Designing a minibinder for a Brevibacterium nuclease family protein

The target is a bifunctional nuclease family protein from Brevibacterium, or possibly one domain of it. Its site combines strands and their adjoining loops with a helical stretch near the C-terminus, rich in acidic and aromatic residues.

Target sequence: MSDIQLEVVGVRVEMPANQPILLLKAAHAPRFLPIWIGTAEAQAVSIVLRGLEPPRPLSHNLMLEIFRAYDDAPERVVITAQEQHVFHAAIHTSMGKVLDARPSDAVPLALLAQCPVYTTGDLLDSAGIDAPQPDEEEVAQFRDFLDHVSPEDFENGDG

The starting binder, a helical protein of 90 residues: DEDEEEIEELIVLAEIYLKRHGIVDEDNRKDAEYKASLIIRYLRELGLSSEEIIRIVAEIFSEAKKSGIDFGDFRKIAAIAARVIREARQ

Here is the predicted structure of the unmutated complex.
């Protein structure tokens, strides 16, 4: 099993399009999985992330009550594929069911149920973004160059 | 720690912008990620906001692409960065 556990970072807004992104991070690595979602989906995820208690149960709360009524629960979520820019997720339940879901539904259910979220190494490789940690010497060289730029650094030697 | 997490998020958001605008592709995205990590750390030390940082990073790589500069070229990317940062701070 090559699944990689993800932490839910939150919902971010892609500038300048203002399209919401559900941002997930691989556990123990600076590797991220960005999933574009709709505005309504972003609001629903954000409500769960902030721990807001609405006066009446919202859809994801009701979904958990339905699980409970049938003696079931989400046990783990796996973000499995991207096809034509659409991400797929599987909700594995304690009763052994596997449900097809959008990540924008599966992730808030995992948060409410306090179960882990995973993806595959292949999906993280193809759709993920790395946030590399540069060599300290190179950081210092870059800073020194920027602090001490000369006019010659702006010239192209092609005469 | 938490400063490092903020830097990581900025790198990711910048790369999302660069990818959406066709500035990075499979051939140059690793170099872009690495150079962005250097630029963003520098800009954070200057106290710039997240929005300013993403805008400046986007401008640096957009100019580098228009000029045909290899994103792995440390000195050329740094020279563009120096100019763009100087202009942004006036």
């Amino acid at each position: 099993m090559s699944d990689i556990q993800l932490e839910v970072v939150g919902v971010r807004v892609e500038m300048p399009a203002n399209q919401p992104i559900l941002l997930l991070k691989a556990a123990h690595a600076p590797r991220f999985l960005p999933i574009w979602i709709g505005t309504a989906e972003a609001q629903a995820v954000s409500i769960v992330l902030r721990g807001l208690e609405p006066p009446r149960p919202l859809s994801h709360n009701l979904m958990l009550e339905i699980f409970r009524a049938y003696d079931d629960a989400p046990e783990r979520v796996v973000i499995t594929a991207q096809e034509q820019h659409v991400f797929h997720a599987a909700i594995h339940t304690s009763m052994g069911k596997v449900l097809d879901a959008r990540p924008s539904d599966a992730v808030p259910l995992a948060l409410l149920a306090q179960c882990p979220v995973y993806t595959t190494g292949d999906l993280l490789d193809s759709a993920g973004i790395d946030a590399p940690q540069p060599d300290e010497e190179e950081v210092a060289q870059f800073r020194d160059f920027l602090d001490h730029v000369s006019p010659e650094d702006f010239e192209n030697g092609d005469g | 720690d938490e400063d490092e997490e903020e830097i990581e998020e900025l790198i990711v958001l910048a790369e999302i912008y660069l990818k959406r605008h066709g500035i990075v592709d499979e051939d140059n995205r690793k170099d872009a990620e690495y150079k962005a990590s250097l630029i963003i750390r520098y800009l954070r030390e200057l106290g710039l906001s997240s929005e300013e940082i993403i805008r400046i990073v986007a401008e640096i790589f957009s100019e580098a692409k228009k000029s045909g500069i290899d994103f792995g070229d440390f000195r050329k990317i740094a020279a563009i960065a120096a100019r763009v940062i100087r202009e942004a701070r006036q």

All structures and effects on binding here come from computation, not from experiment. Each round tests one replacement against the baseline, the best design so far.

Round 1. Problem: The binder's Tyr42, in helix 2, rests against the target's Arg143 and Leu146 and hydrogen-bonds to Asp147. Imagine a version with glutamine in place of Tyr42. How would its predicted affinity compare? Solution: It is comparable, and the baseline stands. Glutamine touches the target's Phe142, Arg143 and Leu146 and hydrogen-bonds to Arg143. These contacts may make up for the lost ring and the bond to Asp147.

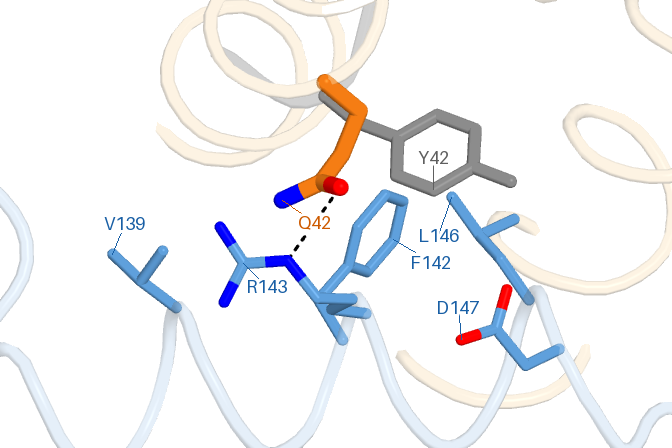
Glutamine (orange) in place of the binder's Tyr42 (gray), with target residues in blue, including Phe142, Arg143, Leu146 and Asp147. Only one of the repeated predictions is pictured each time, with dashes for its possible hydrogen bonds; the text goes by what most predictions agree on, which may be fewer bonds.

Round 2. Problem: Also in helix 2, the binder's Ile39 lies against the target's Phe142. What consequence does valine in place of Ile39 have for modelled binding? Solution: Essentially none, so isoleucine stays. Valine is one carbon smaller but still reaches Phe142, which probably preserves the hydrophobic contact.

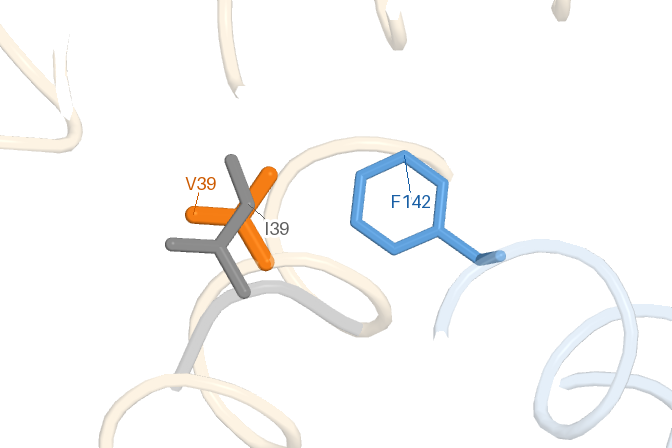
Valine in place of the binder's Ile39, with the target's Phe142.

Round 3. Problem: Glu8, in the binder's helix 1, forms a salt bridge with the target's Lys25 and touches Phe32 and Ala131. How would predicted binding shift with aspartate in place of Glu8? Solution: It would probably not shift, and the baseline is kept. The shorter acid loses the salt bridge, still touches Phe32 and Ala131, and hydrogen-bonds to the target's Gln133. The bridge seems to contribute little.

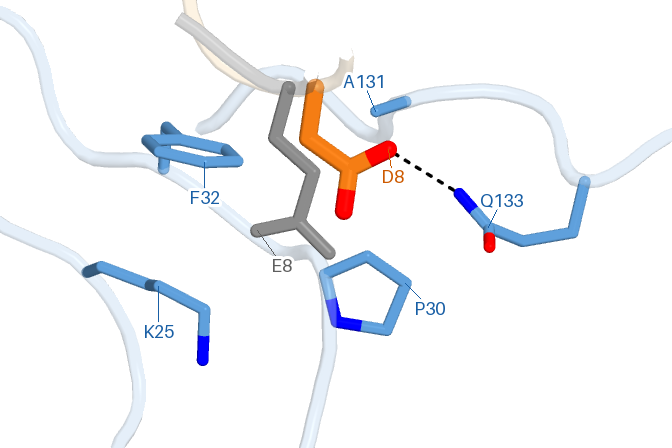
Aspartate in place of the binder's Glu8, with the target's Lys25, Phe32, Ala131 and Gln133.

Round 4. Problem: Return to the binder's Ile39 and its contact with the target's Phe142. With phenylalanine in place of Ile39, how would computed affinity compare? Solution: It is lower, so the replacement is dropped. The new ring meets Phe142, but contacts rearrange elsewhere: the binder's Tyr34 leaves the target's Pro132, for example, and the binder's Phe74 leaves the target's Gln141. The bulkier side chain may disturb how the helices sit.

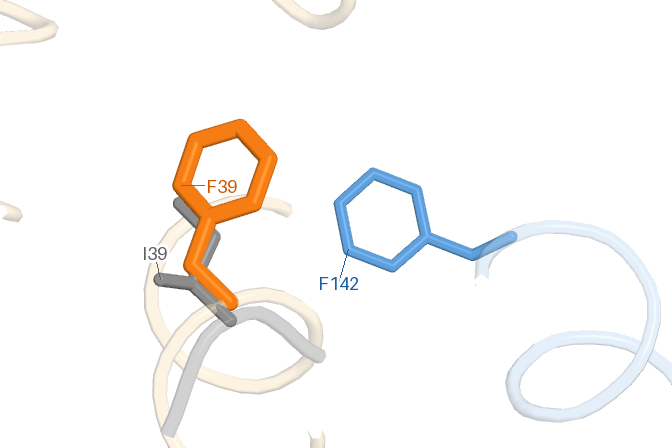
Phenylalanine in place of the binder's Ile39, with the target's Phe142.

Round 5. Problem: The binder's Ile39 still faces the target's Phe142. What does leucine in place of Ile39 do to predicted binding? Solution: It leaves it about the same, and isoleucine remains. Leucine keeps the contact with Phe142. Taken together, the variants suggest room for a modest aliphatic side chain, with an aromatic ring fitting less well.

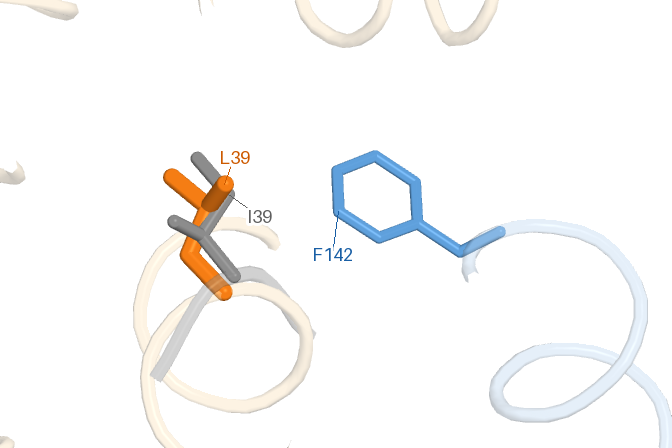
Leucine in place of the binder's Ile39, with the target's Phe142.

Round 6. Problem: Ala81, in the binder's helix 4, only grazes the target's Phe142 and Leu146. How would modelled binding shift with tryptophan in place of Ala81? Solution: It would likely weaken greatly, and alanine is retained. Tryptophan presses against Leu146, while the binder's Glu8, Glu33 and Tyr34 lose contacts elsewhere. The gap is probably too small for so large a ring system, which may unsettle the wider interface.

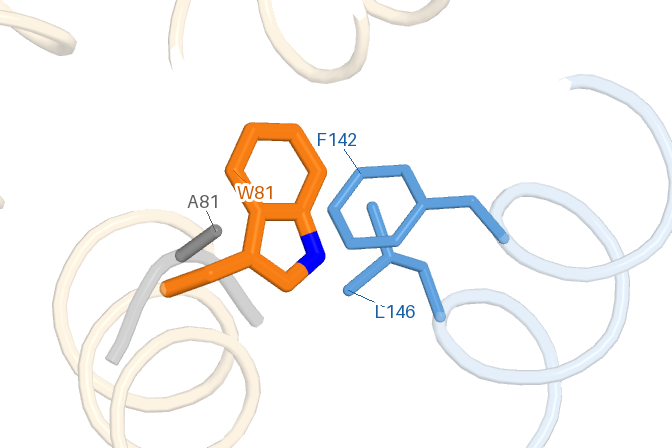
Tryptophan in place of the binder's Ala81, with the target's Phe142 and Leu146.

Round 7. Problem: The binder's Glu8 pairs with the target's Lys25 and lies against Phe32 and Ala131. Picture alanine in place of Glu8. How would predicted affinity compare? Solution: It is roughly unchanged, as is the baseline. Alanine keeps only the contact with Phe32. With both the charge and most of the side chain gone, neither appears essential here.

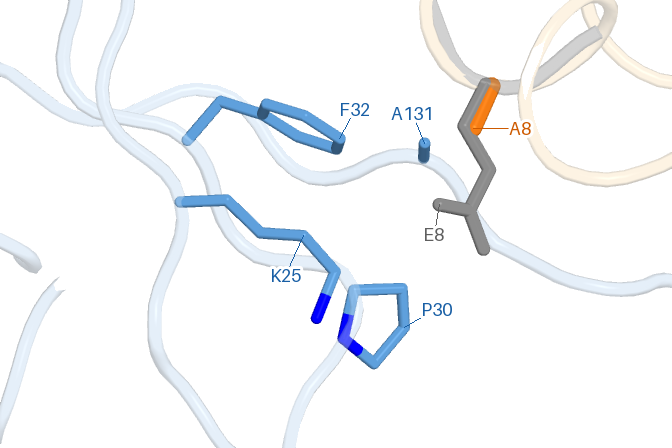
Alanine in place of the binder's Glu8, with the target's Lys25, Phe32 and Ala131.

Round 8. Problem: Tyr17, in the binder's helix 1, leans on Pro16 in a target loop. What consequence does tryptophan in place of Tyr17 have for computed binding? Solution: Little or none, and the replacement is not kept. Tryptophan gives up Pro16 and just brushes the target's Glu14 and Met15. Aromatic packing at this spot seems to be worth little.

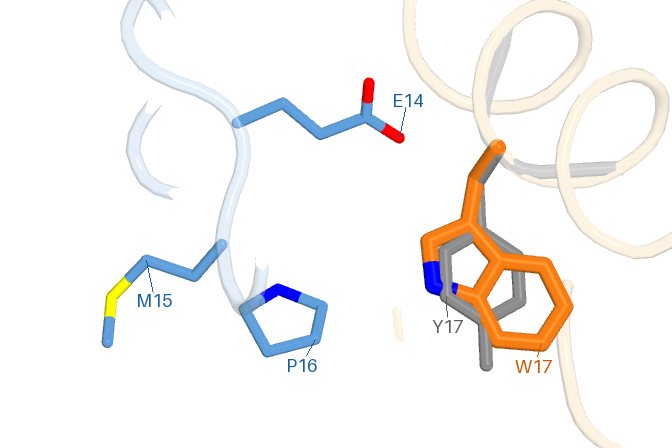
Tryptophan in place of the binder's Tyr17, with the target's Glu14, Met15 and Pro16.

Round 9. Problem: Ala78, in the binder's helix 4, sits against the target's Phe142 and Phe145. How would predicted binding shift with leucine in place of Ala78? Solution: It would likely weaken sharply, so alanine stays. Leucine touches the same rings, but the binder's Phe74 loses the target's Gln141 and Phe142, and the binder's Ser37 loses the target's Pro134. Leucine suits aromatic neighbours chemically, yet here it probably wedges the surfaces apart.

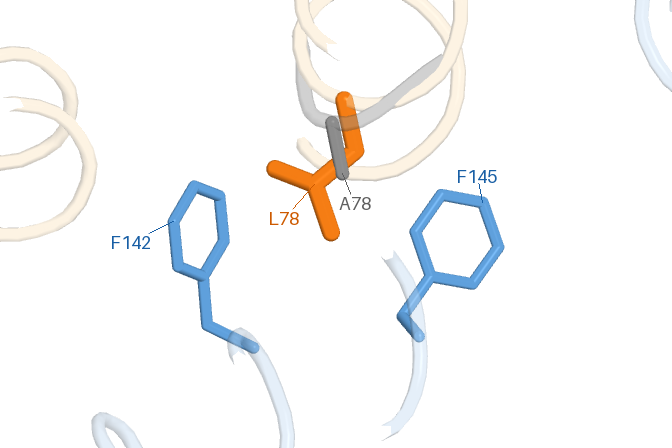
Leucine in place of the binder's Ala78, with the target's Phe142 and Phe145.

Round 10. Problem: Consider again the binder's Tyr17, resting on the target's Pro16. With arginine in place of Tyr17, how would modelled affinity compare? Solution: It is higher, and this design becomes the baseline. Arginine forms a salt bridge with the target's Glu14 and a hydrogen bond to the backbone of Met15. Its long, positively charged side chain probably suits this acidic spot better than either aromatic ring does.

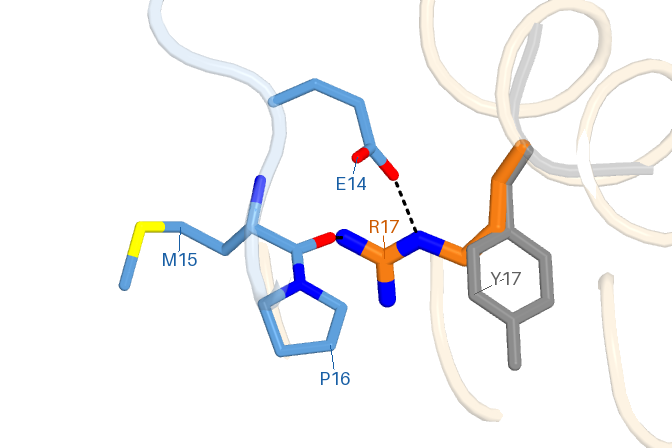
Arginine in place of the binder's Tyr17, with the target's Glu14, Met15 and Pro16.

Round 11. Problem: In the new baseline, the binder's Glu8 bridges to the target's Lys25 and touches Pro30, Phe32 and Ala131. What effect does glutamine in place of Glu8 have on predicted binding? Solution: None to speak of, and glutamate remains. The neutral amide keeps Phe32 and Ala131 but loses Lys25 and Pro30. As with aspartate and alanine, the salt bridge looks dispensable.

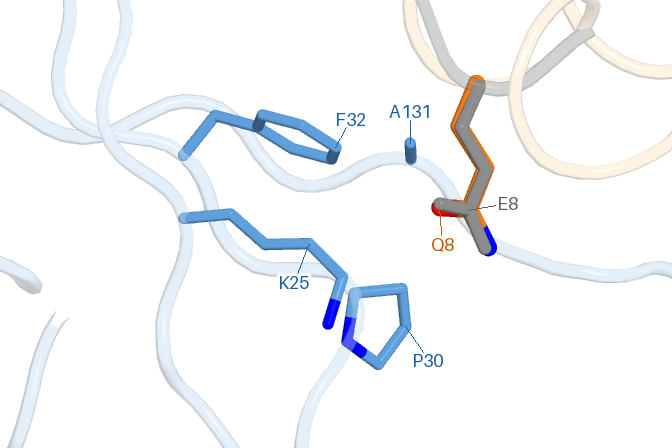
Glutamine in place of the binder's Glu8, with the target's Lys25, Pro30, Phe32 and Ala131.

Round 12. Problem: Glu51, in the binder's helix 3, makes only glancing contact with the target's Met15. How would computed binding shift with aspartate in place of Glu51? Solution: It would probably stay put, and the baseline holds. Aspartate has no lasting contact with the target, but there was presumably little to lose at this fringe position.

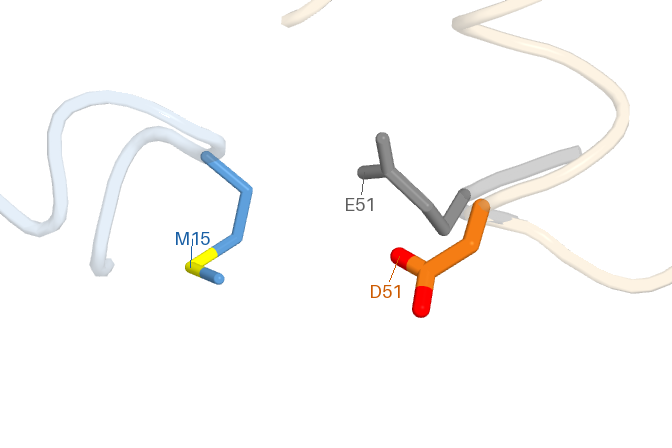
Aspartate in place of the binder's Glu51, with the target's Met15.

Round 13. Problem: The binder's Ala78 still lies against the target's Phe142 and Phe145. Imagine leucine in place of Ala78, now alongside Arg17. How would predicted affinity compare? Solution: It is lower, though the drop is less severe than in round 9, and alanine is kept. Leucine again meets both rings, and the binder's Phe74 again loses the target's Gln141. Seeing this in both backgrounds supports crowding as the cause.

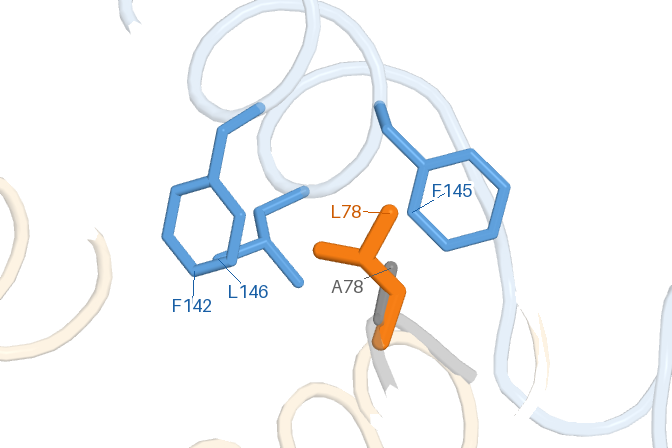
Leucine in place of the binder's Ala78, with the target's Phe142, Phe145 and Leu146.

Round 14. Problem: Lys30, in the binder's helix 2, forms a salt bridge with the target's Asp130. What consequence does arginine in place of Lys30 have for modelled binding? Solution: It is about unchanged, so lysine stays. Arginine keeps the bridge but also comes near the target's positively charged Arg31. Either base seems to serve, though repulsion might offset any advantage of arginine.

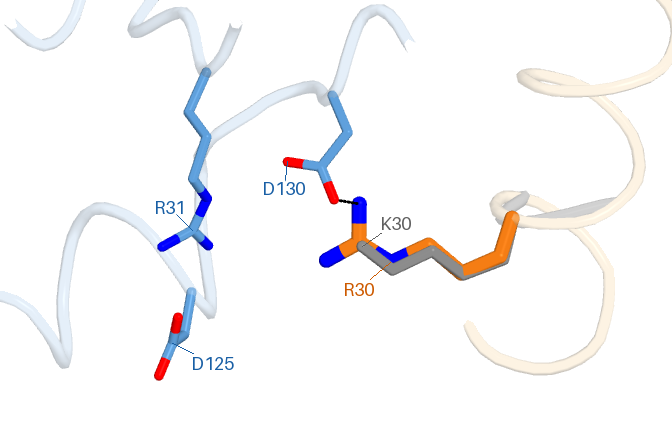
Arginine in place of the binder's Lys30, with the target's Arg31, Asp125 and Asp130.

Round 15. Problem: Phe74, in the binder's helix 4, nestles against the target's Gln141 and Phe142. How would predicted binding shift with tryptophan in place of Phe74? Solution: It would probably not move, and phenylalanine is retained. Tryptophan keeps those neighbours, adds the target's Glu138 and Phe145, and hydrogen-bonds to Glu138. There seems to be room for the larger ring, but the contacts do not explain why it brings no gain.

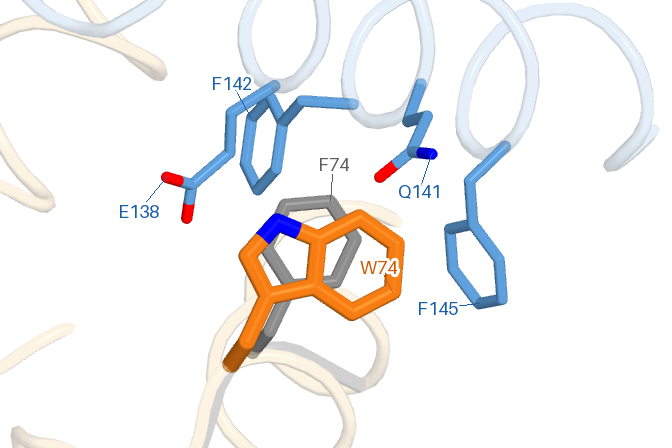
Tryptophan in place of the binder's Phe74, with the target's Glu138, Gln141, Phe142 and Phe145.

Round 16. Problem: Arg29, in the binder's helix 2, hydrogen-bonds to the backbone of the target's Asp125 and Gly128. With glutamine in place of Arg29, how would computed affinity compare? Solution: It is higher, and the replacement joins the baseline. Glutamine keeps the bond to Gly128 and loses the one to Asp125. The contacts alone do not account for the gain, although a shorter, neutral side chain may settle more easily against this backbone.

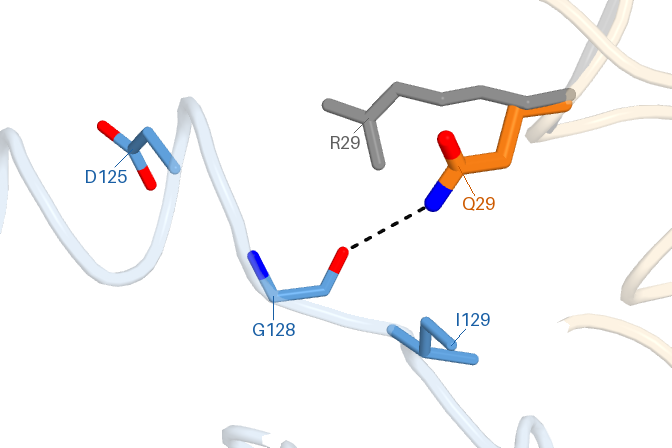
Glutamine in place of the binder's Arg29, with the target's Asp125, Gly128 and Ile129.

The best design overall carries arginine in place of Tyr17 and glutamine in place of Arg29. It is predicted to bind better than the starting design, with a confidently modelled interface.

Final sequence: DEDEEEIEELIVLAEIRLKRHGIVDEDNQKDAEYKASLIIRYLRELGLSSEEIIRIVAEIFSEAKKSGIDFGDFRKIAAIAARVIREARQ

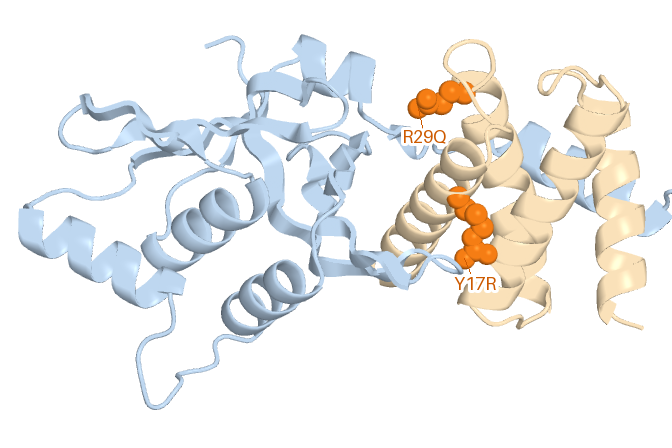
The whole final complex, with the target in pale blue, the binder in pale orange and the side chains that differ from the start as orange spheres.

What, then, does this target want? In the models, the binder's Val12 and Ile16 provide hydrophobic cover for the target's strands around Phe32, Trp36 and Ile129. The binder's Tyr34 and Leu38 lie along the target's Pro134, and its Leu38, Ile39, Phe74 and Ala78 surround the target's Phe142. Of these, Val12, Ile16, Tyr34 and Leu38 are never varied, so their importance is inferred from contacts alone.

On the binder, the predictions favor arginine at 17, facing the target's Glu14, and glutamine at 29, beside the backbone of the target's Gly128. They favor a modest aliphatic residue at 39 and alanine at 78 and 81, accept either phenylalanine or tryptophan at 74, and tolerate the replacements tried at 8, 30, 42 and 51. What they discourage is extra bulk at 39, 78 and 81, where the binder already sits close to the target's Phe142 and its neighbours.